# Changing a minibinder against D-alanyl-D-alanine dipeptidase

The target was D-alanyl-D-alanine dipeptidase from Gloeobacterales, possibly a single domain of it.

Target sequence: MLATPVFAKDLDPLVEVTKLTPTIRLDMRYATPDNFLHRAVYSKPTCLLHKSVADRLALAQKRLAVQGYGLKLWDCYRPHAVQVEMWALVPDDRYVADPKKGSRHNRGAAVDLTLVDTQGQDLEMPTAFDDFTEKAARASKSAWTPQAQQHYEILNAAMSNEAFSPLPSEWWHYDAPAWERFAILDKPL

Starting binder: DAEAERVLAEFDEAHAAEDIERMRRLARRLERLLRRGGLSEETRAEIRKSFGALFVAEYMARR

A model of the two together, with the target as the first chain:
Amino acid sequence: MLATPVFAKDLDPLVEVTKLTPTIRLDMRYATPDNFLHRAVYSKPTCLLHKSVADRLALAQKRLAVQGYGLKLWDCYRPHAVQVEMWALVPDDRYVADPKKGSRHNRGAAVDLTLVDTQGQDLEMPTAFDDFTEKAARASKSAWTPQAQQHYEILNAAMSNEAFSPLPSEWWHYDAPAWERFAILDKPL
Amino acid sequence: DAEAERVLAEFDEAHAAEDIERMRRLARRLERLLRRGGLSEETRAEIRKSFGALFVAEYMARR
């Protein structure tokens, strides 16, 4: 109904991922000091994604669980005000997307995540979260350990099966299909 | 700005060398120059970027 205040985003709202899929683990790094900014910039350790994106992630989690694995989220929706705060601390587009352009995370359609075992313990991956070196790039796969390659391929298959697109420079970052169509948002966490 | 520009060049050398201790010392000198005032907006912006680069380098060293 065009006369109704229902827009496309109201039909695909931001939802809490763990309410939809309680088996997904969270380690929301920007809600703690354990990040490259050395401080918490999120008010809550909450992962929000648009419902359609969260549904795809739930399917990826279900497939991994059958294989004896699971997902742990490091980042999800990032309010635009937080992007501004991060830029004020590190005004360098090598590390922080310029808030004038926005981050893919500001759209509620991108995730940073890793693979865990059935107990929720991190498995060996190519690098730590937010490793800004070339080692974190997917093109560096042949230089990773065999174990990290194997775990990466398991993660990547599960995400690719649900049509997530990998960001070439960051092995942990995935974008939902048509992520460009989601607006940059500033809803508080 | 000549003194600040020289210190910034030294900071960039320390950054490329991954010499975190030297980066810290140079950042403290840059902070003093910033507090003293009289720097162009361009130089002040470069100083702020050096502080951000140190944040990232310290994070990377711990990982």
């Amino acid at each position: 109904m065009l006369a109704t205040p229902v827009f496309a985003k109201d039909l695909d709202p931001l939802v809490e991922v763990t309410k939809l899929t309680p088996t997904i683990r969270l380690d929301m790094r920007y809600a703690t000091p354990d990040n490259f900014l050395h401080r918490a910039v999120y008010s809550k350790p909450t992962c929000l994604l648009h419902k359609s994106v969260a549904d795809r992630l739930a399917l990826a989690q279900k497939r991994l669980a059958v294989q004896g694995y699971g997902l742990k989220l490091w980042d999800c929706y990032r309010p635009h005000a937080v992007q501004v705060e991060m830029w004020a601390l590190v005004p360098d587009d090598r590390y922080v997307a310029d808030p004038k352009k926005g981050s893919r995370h500001n759209r509620g359609a991108a995730v940073d995540l890793t693979l865990v075992d059935t107990q929720g313990q991190d498995l060996e991956m190519p690098t730590a979260f937010d490793d800004f070196t070339e080692k974190a790039a997917r093109a560096s796969k042949s230089a990773w350990t065999p174990q990290a390659q194997q775990h990466y391929e398991i993660l990547n298959a599960a995400m690719s099966n649900e049509a997530f697109s990998p960001l070439p420079s960051e092995w942990w970052h995935y974008d939902a299909p048509a992520w460009e169509r989601f607006a940059i948002l500033d809803k508080p966490l | 700005d000549a003194e600040a520009e020289r210190v910034l060049a030294e900071f960039d050398e320390a950054h490329a060398a991954e010499d975190i201790e030297r980066m810290r010392r140079l950042a403290r000198r840059l902070e003093r120059l910033l507090r003293r005032g009289g720097l162009s907006e361009e130089t002040r912006a470069e100083i702020r970027k050096s502080f951000g680069a140190l944040f990232v380098a310290e994070y990377m060293a711990r990982r």

All structures and binding outcomes here were computed, not measured.

## Step 1: Y to M at position 59

In the binder's third helix, Y59 lay against target N35, F36 and D130 and hydrogen-bonded to the F129 backbone. With M there, the binder was expected to bind far less tightly. No reliable pose emerged, perhaps because methionine offers neither a flat ring nor a hydroxyl. Y59 stayed.

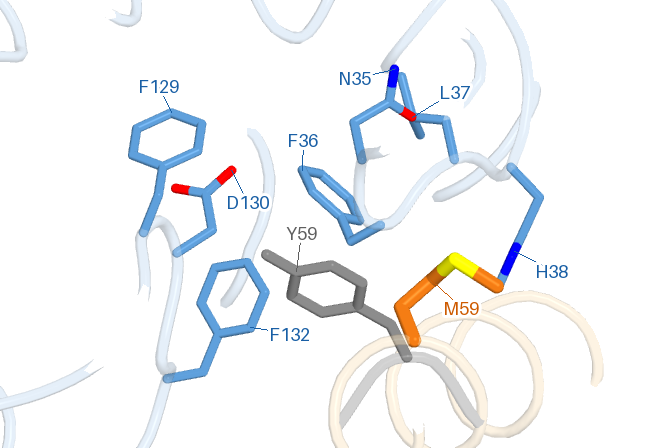
Y to M at position 59, overlaid on the earlier pose near target N35, F36, F129 and D130, with the old side chain gray, the new one orange and target residues blue. Dashes in these pictures mark polar contacts in a single prediction; the text goes by what most predictions agree on, which may be fewer bonds.

## Step 2: V to L at position 56

V56, also in helix 3, rested against the target's aromatic F36, Y95 and F132. Changing it to L was predicted to hinder binding severely. The variant could not be placed with confidence, suggesting little room for a longer side chain among those rings. V56 stayed.

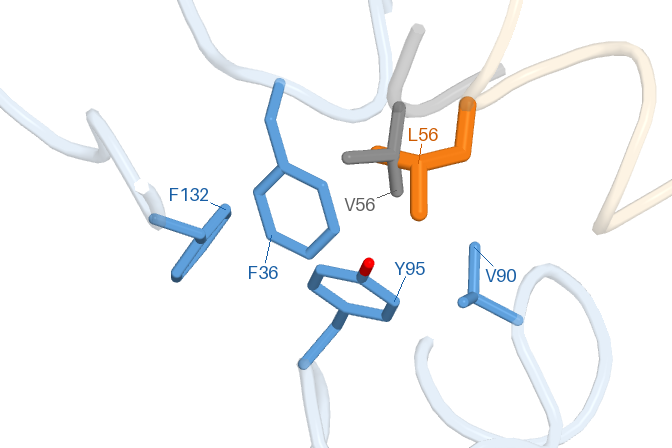
V to L at position 56, near target F36, Y95 and F132.

## Step 3: H to F at position 15

H15, in helix 1, only grazed target R94 and Y95. Taking on F meant a predicted loss of binding. The pose became uncertain, which such faint contacts did not explain. The change was dropped.

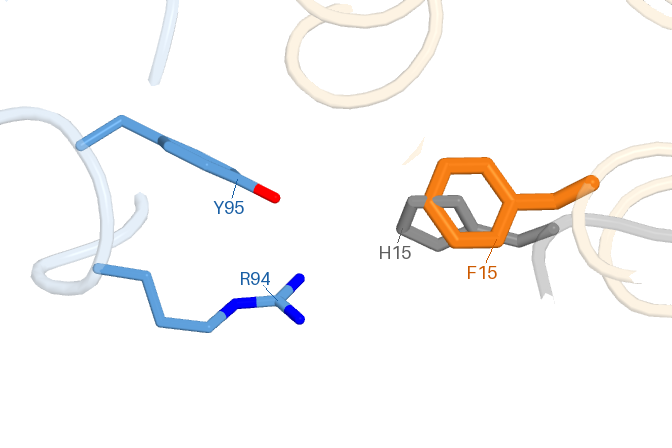
H to F at position 15, near target R94 and Y95.

## Step 4: V to I at position 56

Isoleucine kept the branching of V56, which touched target F36, Y95 and F132, and added one carbon. The variant showed a large drop in predicted affinity. As with leucine, no dependable pose was found, so even slight extra bulk probably crowded this site. V56 remained.

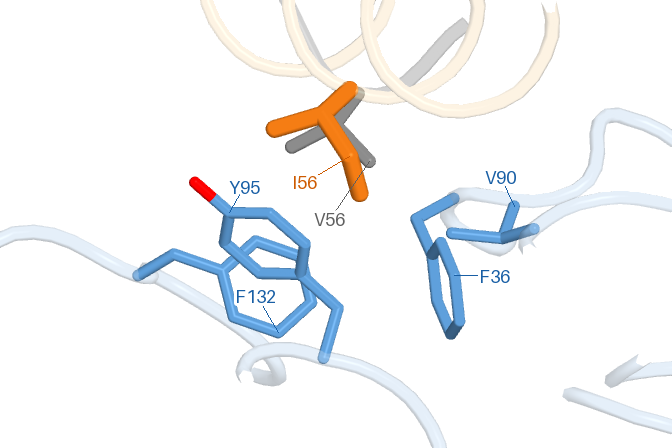
V to I at position 56, near target F36, Y95 and F132.

## Step 5: Y to P at position 59

Proline replaced the tyrosine that contacted target N35, F36, D130 and the F129 backbone. Against the best design so far, the variant lost heavily on predicted affinity. It had no trustworthy pose. Proline removed the ring and, lacking a backbone NH, probably also disturbed helix 3. It was discarded.

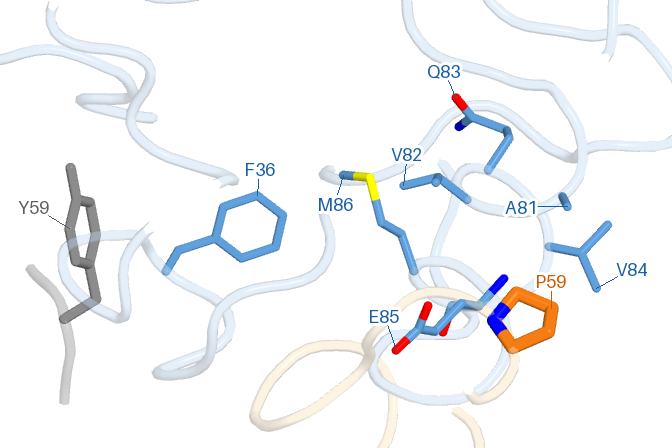
Y to P at position 59, overlaid on the earlier pose, with target F36 and A81 to M86.

## Step 6: F to R at position 55 and Y to W at position 59

F55, in helix 3, touched target H38 and V90, and its backbone hydrogen-bonded to H38. Y59 still met target N35, F36, F129 and D130. With both changes, the binder was expected to bind far more tightly, and this became the best design so far.

R55 kept the contacts of F55, reached target L89 and hydrogen-bonded to the L37 backbone, though it sat near the like-charged R39. W59 lay across target D34, N35 and F36, while binder R63 lost its salt bridge to D34. The broader ring or the new hydrogen bond may have helped, but neither change was tested alone.

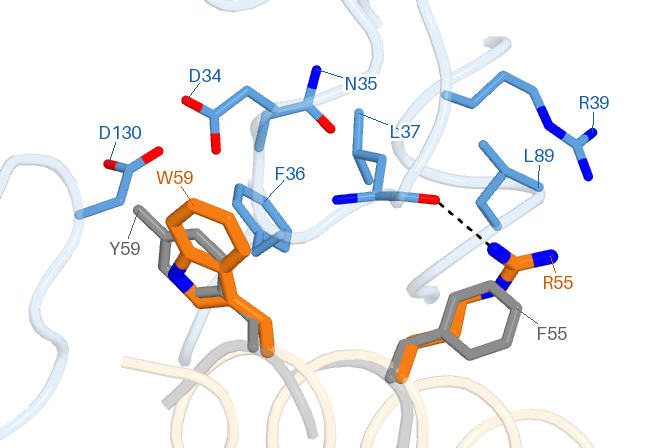
F to R at position 55 and Y to W at position 59, near target D34 to L37, R39 and L89.

## Step 7: E to S at position 58

E58, in helix 3, just brushed target H38. Changing it to S was predicted to be roughly binding-neutral. Serine made equally faint contact, suggesting that the negative charge mattered little. E58 stayed.

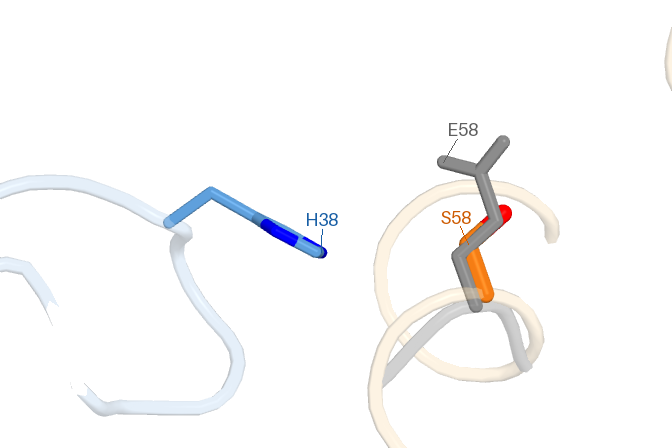
E to S at position 58, beside target H38.

## Step 8: E to R at position 58

The same glutamate, hardly touching target H38, was next replaced by R. The modelled result was an improvement in binding, and the change was kept.

R58 packed against H38. Binder W59 gained contact with target D130 and F132, and M60 with F132, while V56 lost target F36 and R62 lost its hydrogen bond to H38. Since serine had made no difference, arginine's reach probably counted for more than removing the acid.

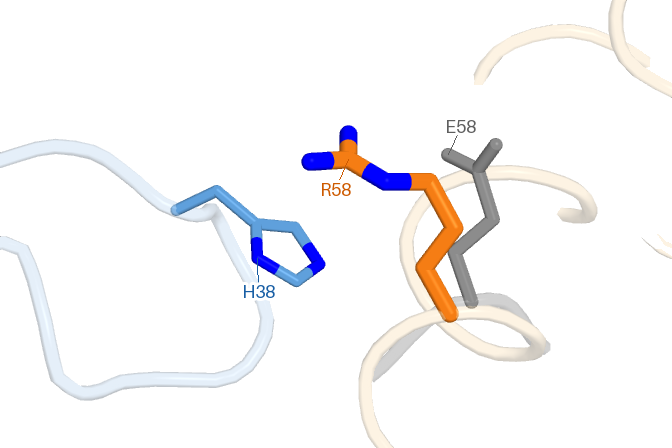
E to R at position 58, beside target H38.

## Step 9: R to L at position 55

R55 touched target H38, L89 and V90, hydrogen-bonded to L37 and H38, and lay near R39. The L variant gained predicted affinity and became the best design so far.

L55 kept the backbone hydrogen bond to H38 and packed against H38 and L89. The L37 bond disappeared, as did binder K49's contact with target D92. Leucine probably suited this largely nonpolar patch and relieved repulsion from R39.

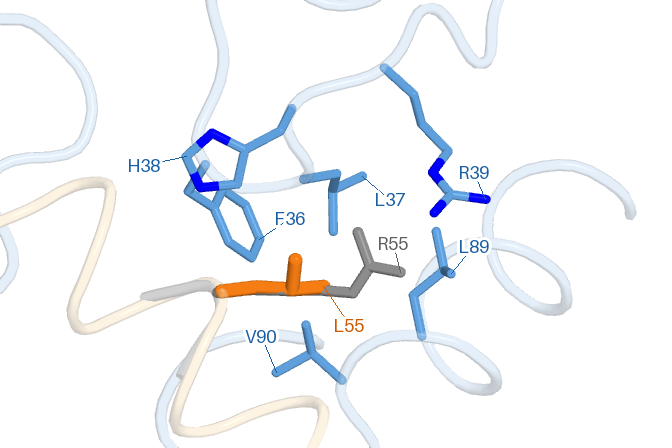
R to L at position 55, near target L37, H38, R39, L89 and V90.

## Step 10: L to Y at position 55 and R to E at position 62

L55 sat against target H38 and L89, while R62, late in helix 3, skimmed target D34 and H38. Against the best design so far, the double variant lost badly on predicted affinity and was set aside.

Y55 kept leucine's contacts and touched target V90, while E62 only grazed H38. These contacts did not explain the loss. A bulky polar ring at 55 or an acid near target D34 could have been responsible, but the two were not separated.

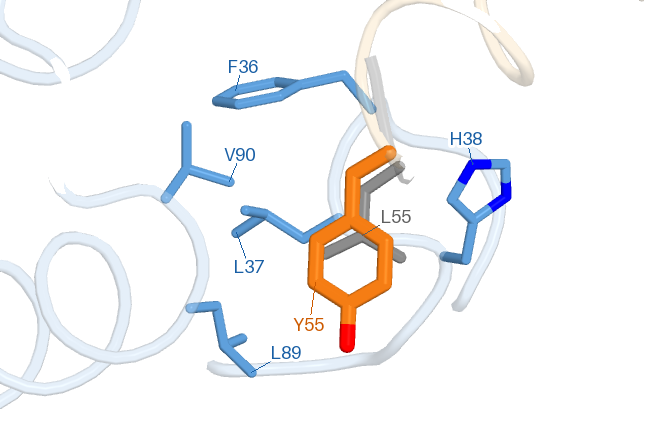
L to Y at position 55, near target H38, L89 and V90.

## Step 11: G to N at position 52

G52, in helix 3, made only slight contact with target L89 and V90. With N there, the binder was expected to bind much less tightly, so glycine stayed.

N52 packed against target V90 and D92 and hydrogen-bonded to D92, and binder K49 gained a backbone hydrogen bond to target R94. However, R58 came off target H38, and W59 traded target F132 and its D130 backbone bond for H38 and an N35 backbone bond. The added side chain apparently shifted the helix, at a cost the new bonds did not repay.

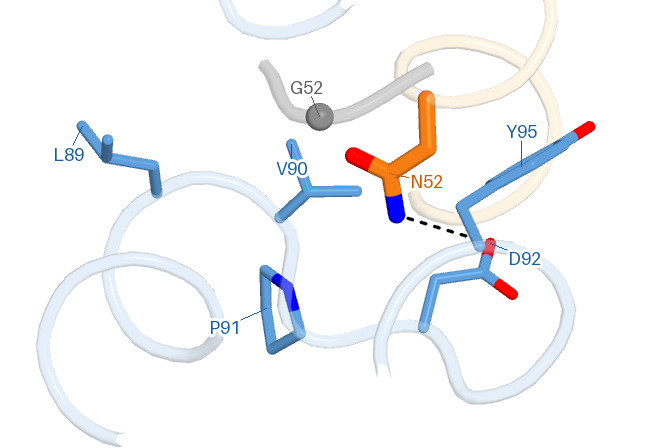
G to N at position 52, near target L89 to D92 and Y95.

## Step 12: R to T at position 48

R48, in helix 3, scarcely reached target P91. Changing it to T was predicted to leave binding about the same. T48 did pack against P91, but that contact seemed to add little. R48 was retained.

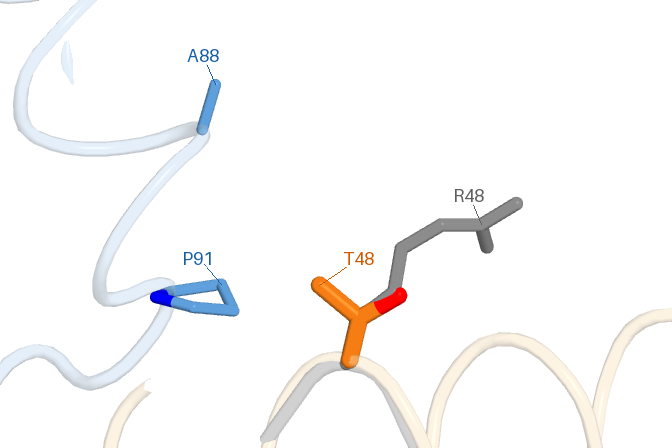
R to T at position 48, near target A88 and P91.

## Step 13: R to L at position 63

R63, at the binder's tail, no longer had a stable target partner. Taking on L brought a predicted improvement in binding, and the change was carried forward. L63 packed against target D131, probably giving the tail a modest resting place that the flexible arginine had lacked.

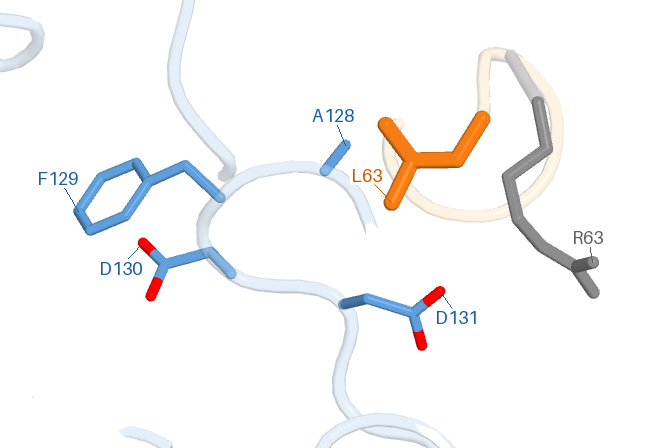
R to L at position 63, near target A128 to D131.

## Step 14: K to Y at position 49 and W to Y at position 59

K49, in helix 3, lightly touched target P91. W59 spanned target D34, N35, F36, D130 and F132 and hydrogen-bonded to the D130 backbone. The variant showed a steep fall in predicted affinity and was dropped. No convincing pose emerged. Losing tryptophan's coverage was a plausible cause, but the starting binder had accommodated Y59, and Y49 may have contributed.

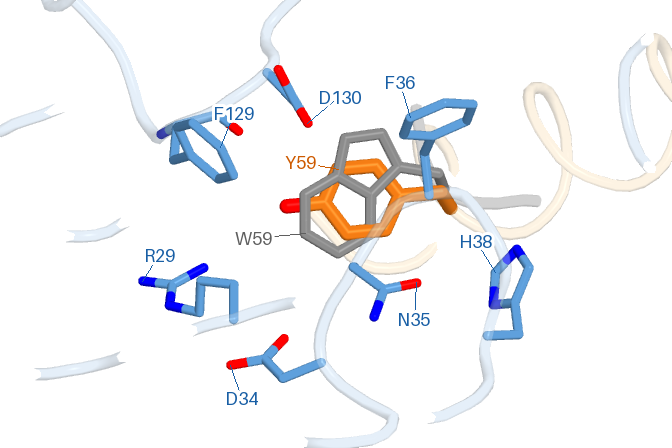
W to Y at position 59, overlaid on the earlier pose near target D34, N35, F36 and D130.

## Step 15: W to F at position 59 and M to R at position 60

W59 bridged the target's D34–F36 and D130–F132 loop segments, and its neighbor M60 lay against target D131 and F132. Against the best design so far, the variant lost on predicted affinity by a wide margin and was discarded.

F59 retained target N35, F36 and D130 but lost D34, F132 and the hydrogen bond. R60 merely brushed target T133, although binder V56 regained F36. Both changes withdrew packing from F132, a likely cost that could not be assigned to either alone.

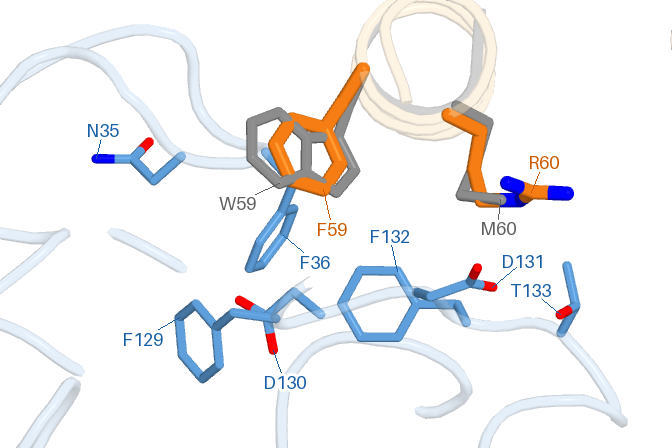
W to F at position 59 and M to R at position 60, near target N35, F36 and D130 to T133.

## Step 16: F to Y at position 51

F51, in helix 3, had marginal contact with target L89. With Y there, the binder was expected to bind less tightly. Y51 made no lasting target contact, and so small a difference did not explain the loss. F51 stayed.

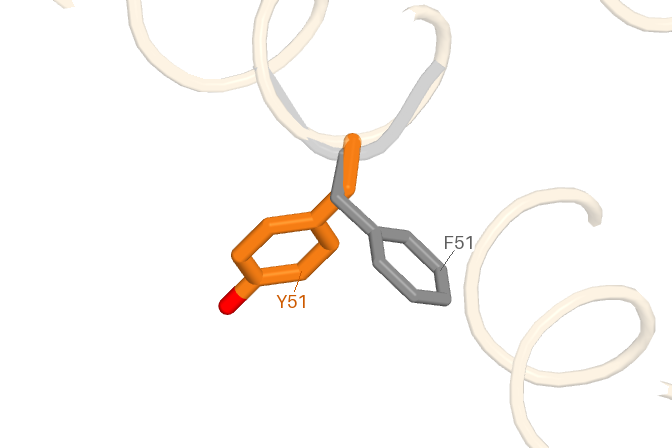
F to Y at position 51, with no target residue close enough to be drawn.

## The final design and what the target favors

The best design overall came from step 13. It differed from the start at L55, R58, W59 and L63, had a confidently modelled interface and was predicted to bind far better.

Final binder: DAEAERVLAEFDEAHAAEDIERMRRLARRLERLLRRGGLSEETRAEIRKSFGALLVARWMARL

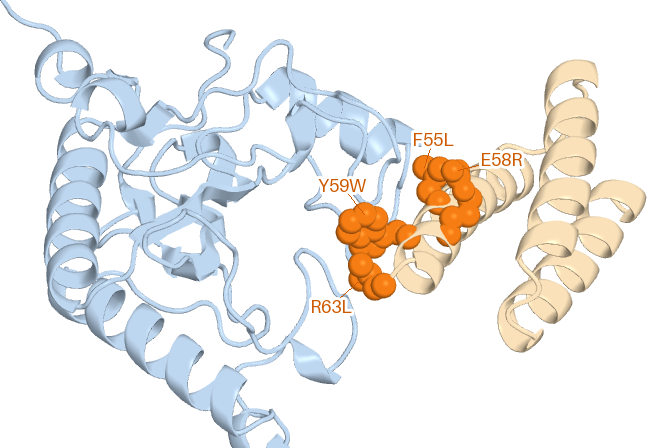
The final complex, with the target pale blue, the binder pale orange and the side chains changed from the start as orange spheres.

The predictions favored one face of binder helix 3 packed against the target's loops. Position 59 did best as tryptophan, bridging target D34–F36, D130 and F132 and hydrogen-bonding to the D130 backbone, though it was never tested alone. Position 55 favored nonpolar leucine against target H38, L89 and V90, and position 56 a compact valine against Y95 and F132. Long arginine at 58 reached target H38, methionine at 60 covered D131 and F132, and leucine at 63 added packing on D131.

The predictions argued against enlarging binder V56 or G52, putting methionine or proline at 59, returning a positive charge to 55 near target R39, and introducing F15 or Y51. Smaller rings at 59 also fared poorly, though only in paired changes. Added contacts or hydrogen bonds did not guarantee a predicted gain, particularly when the packing of R58 and W59 was disturbed.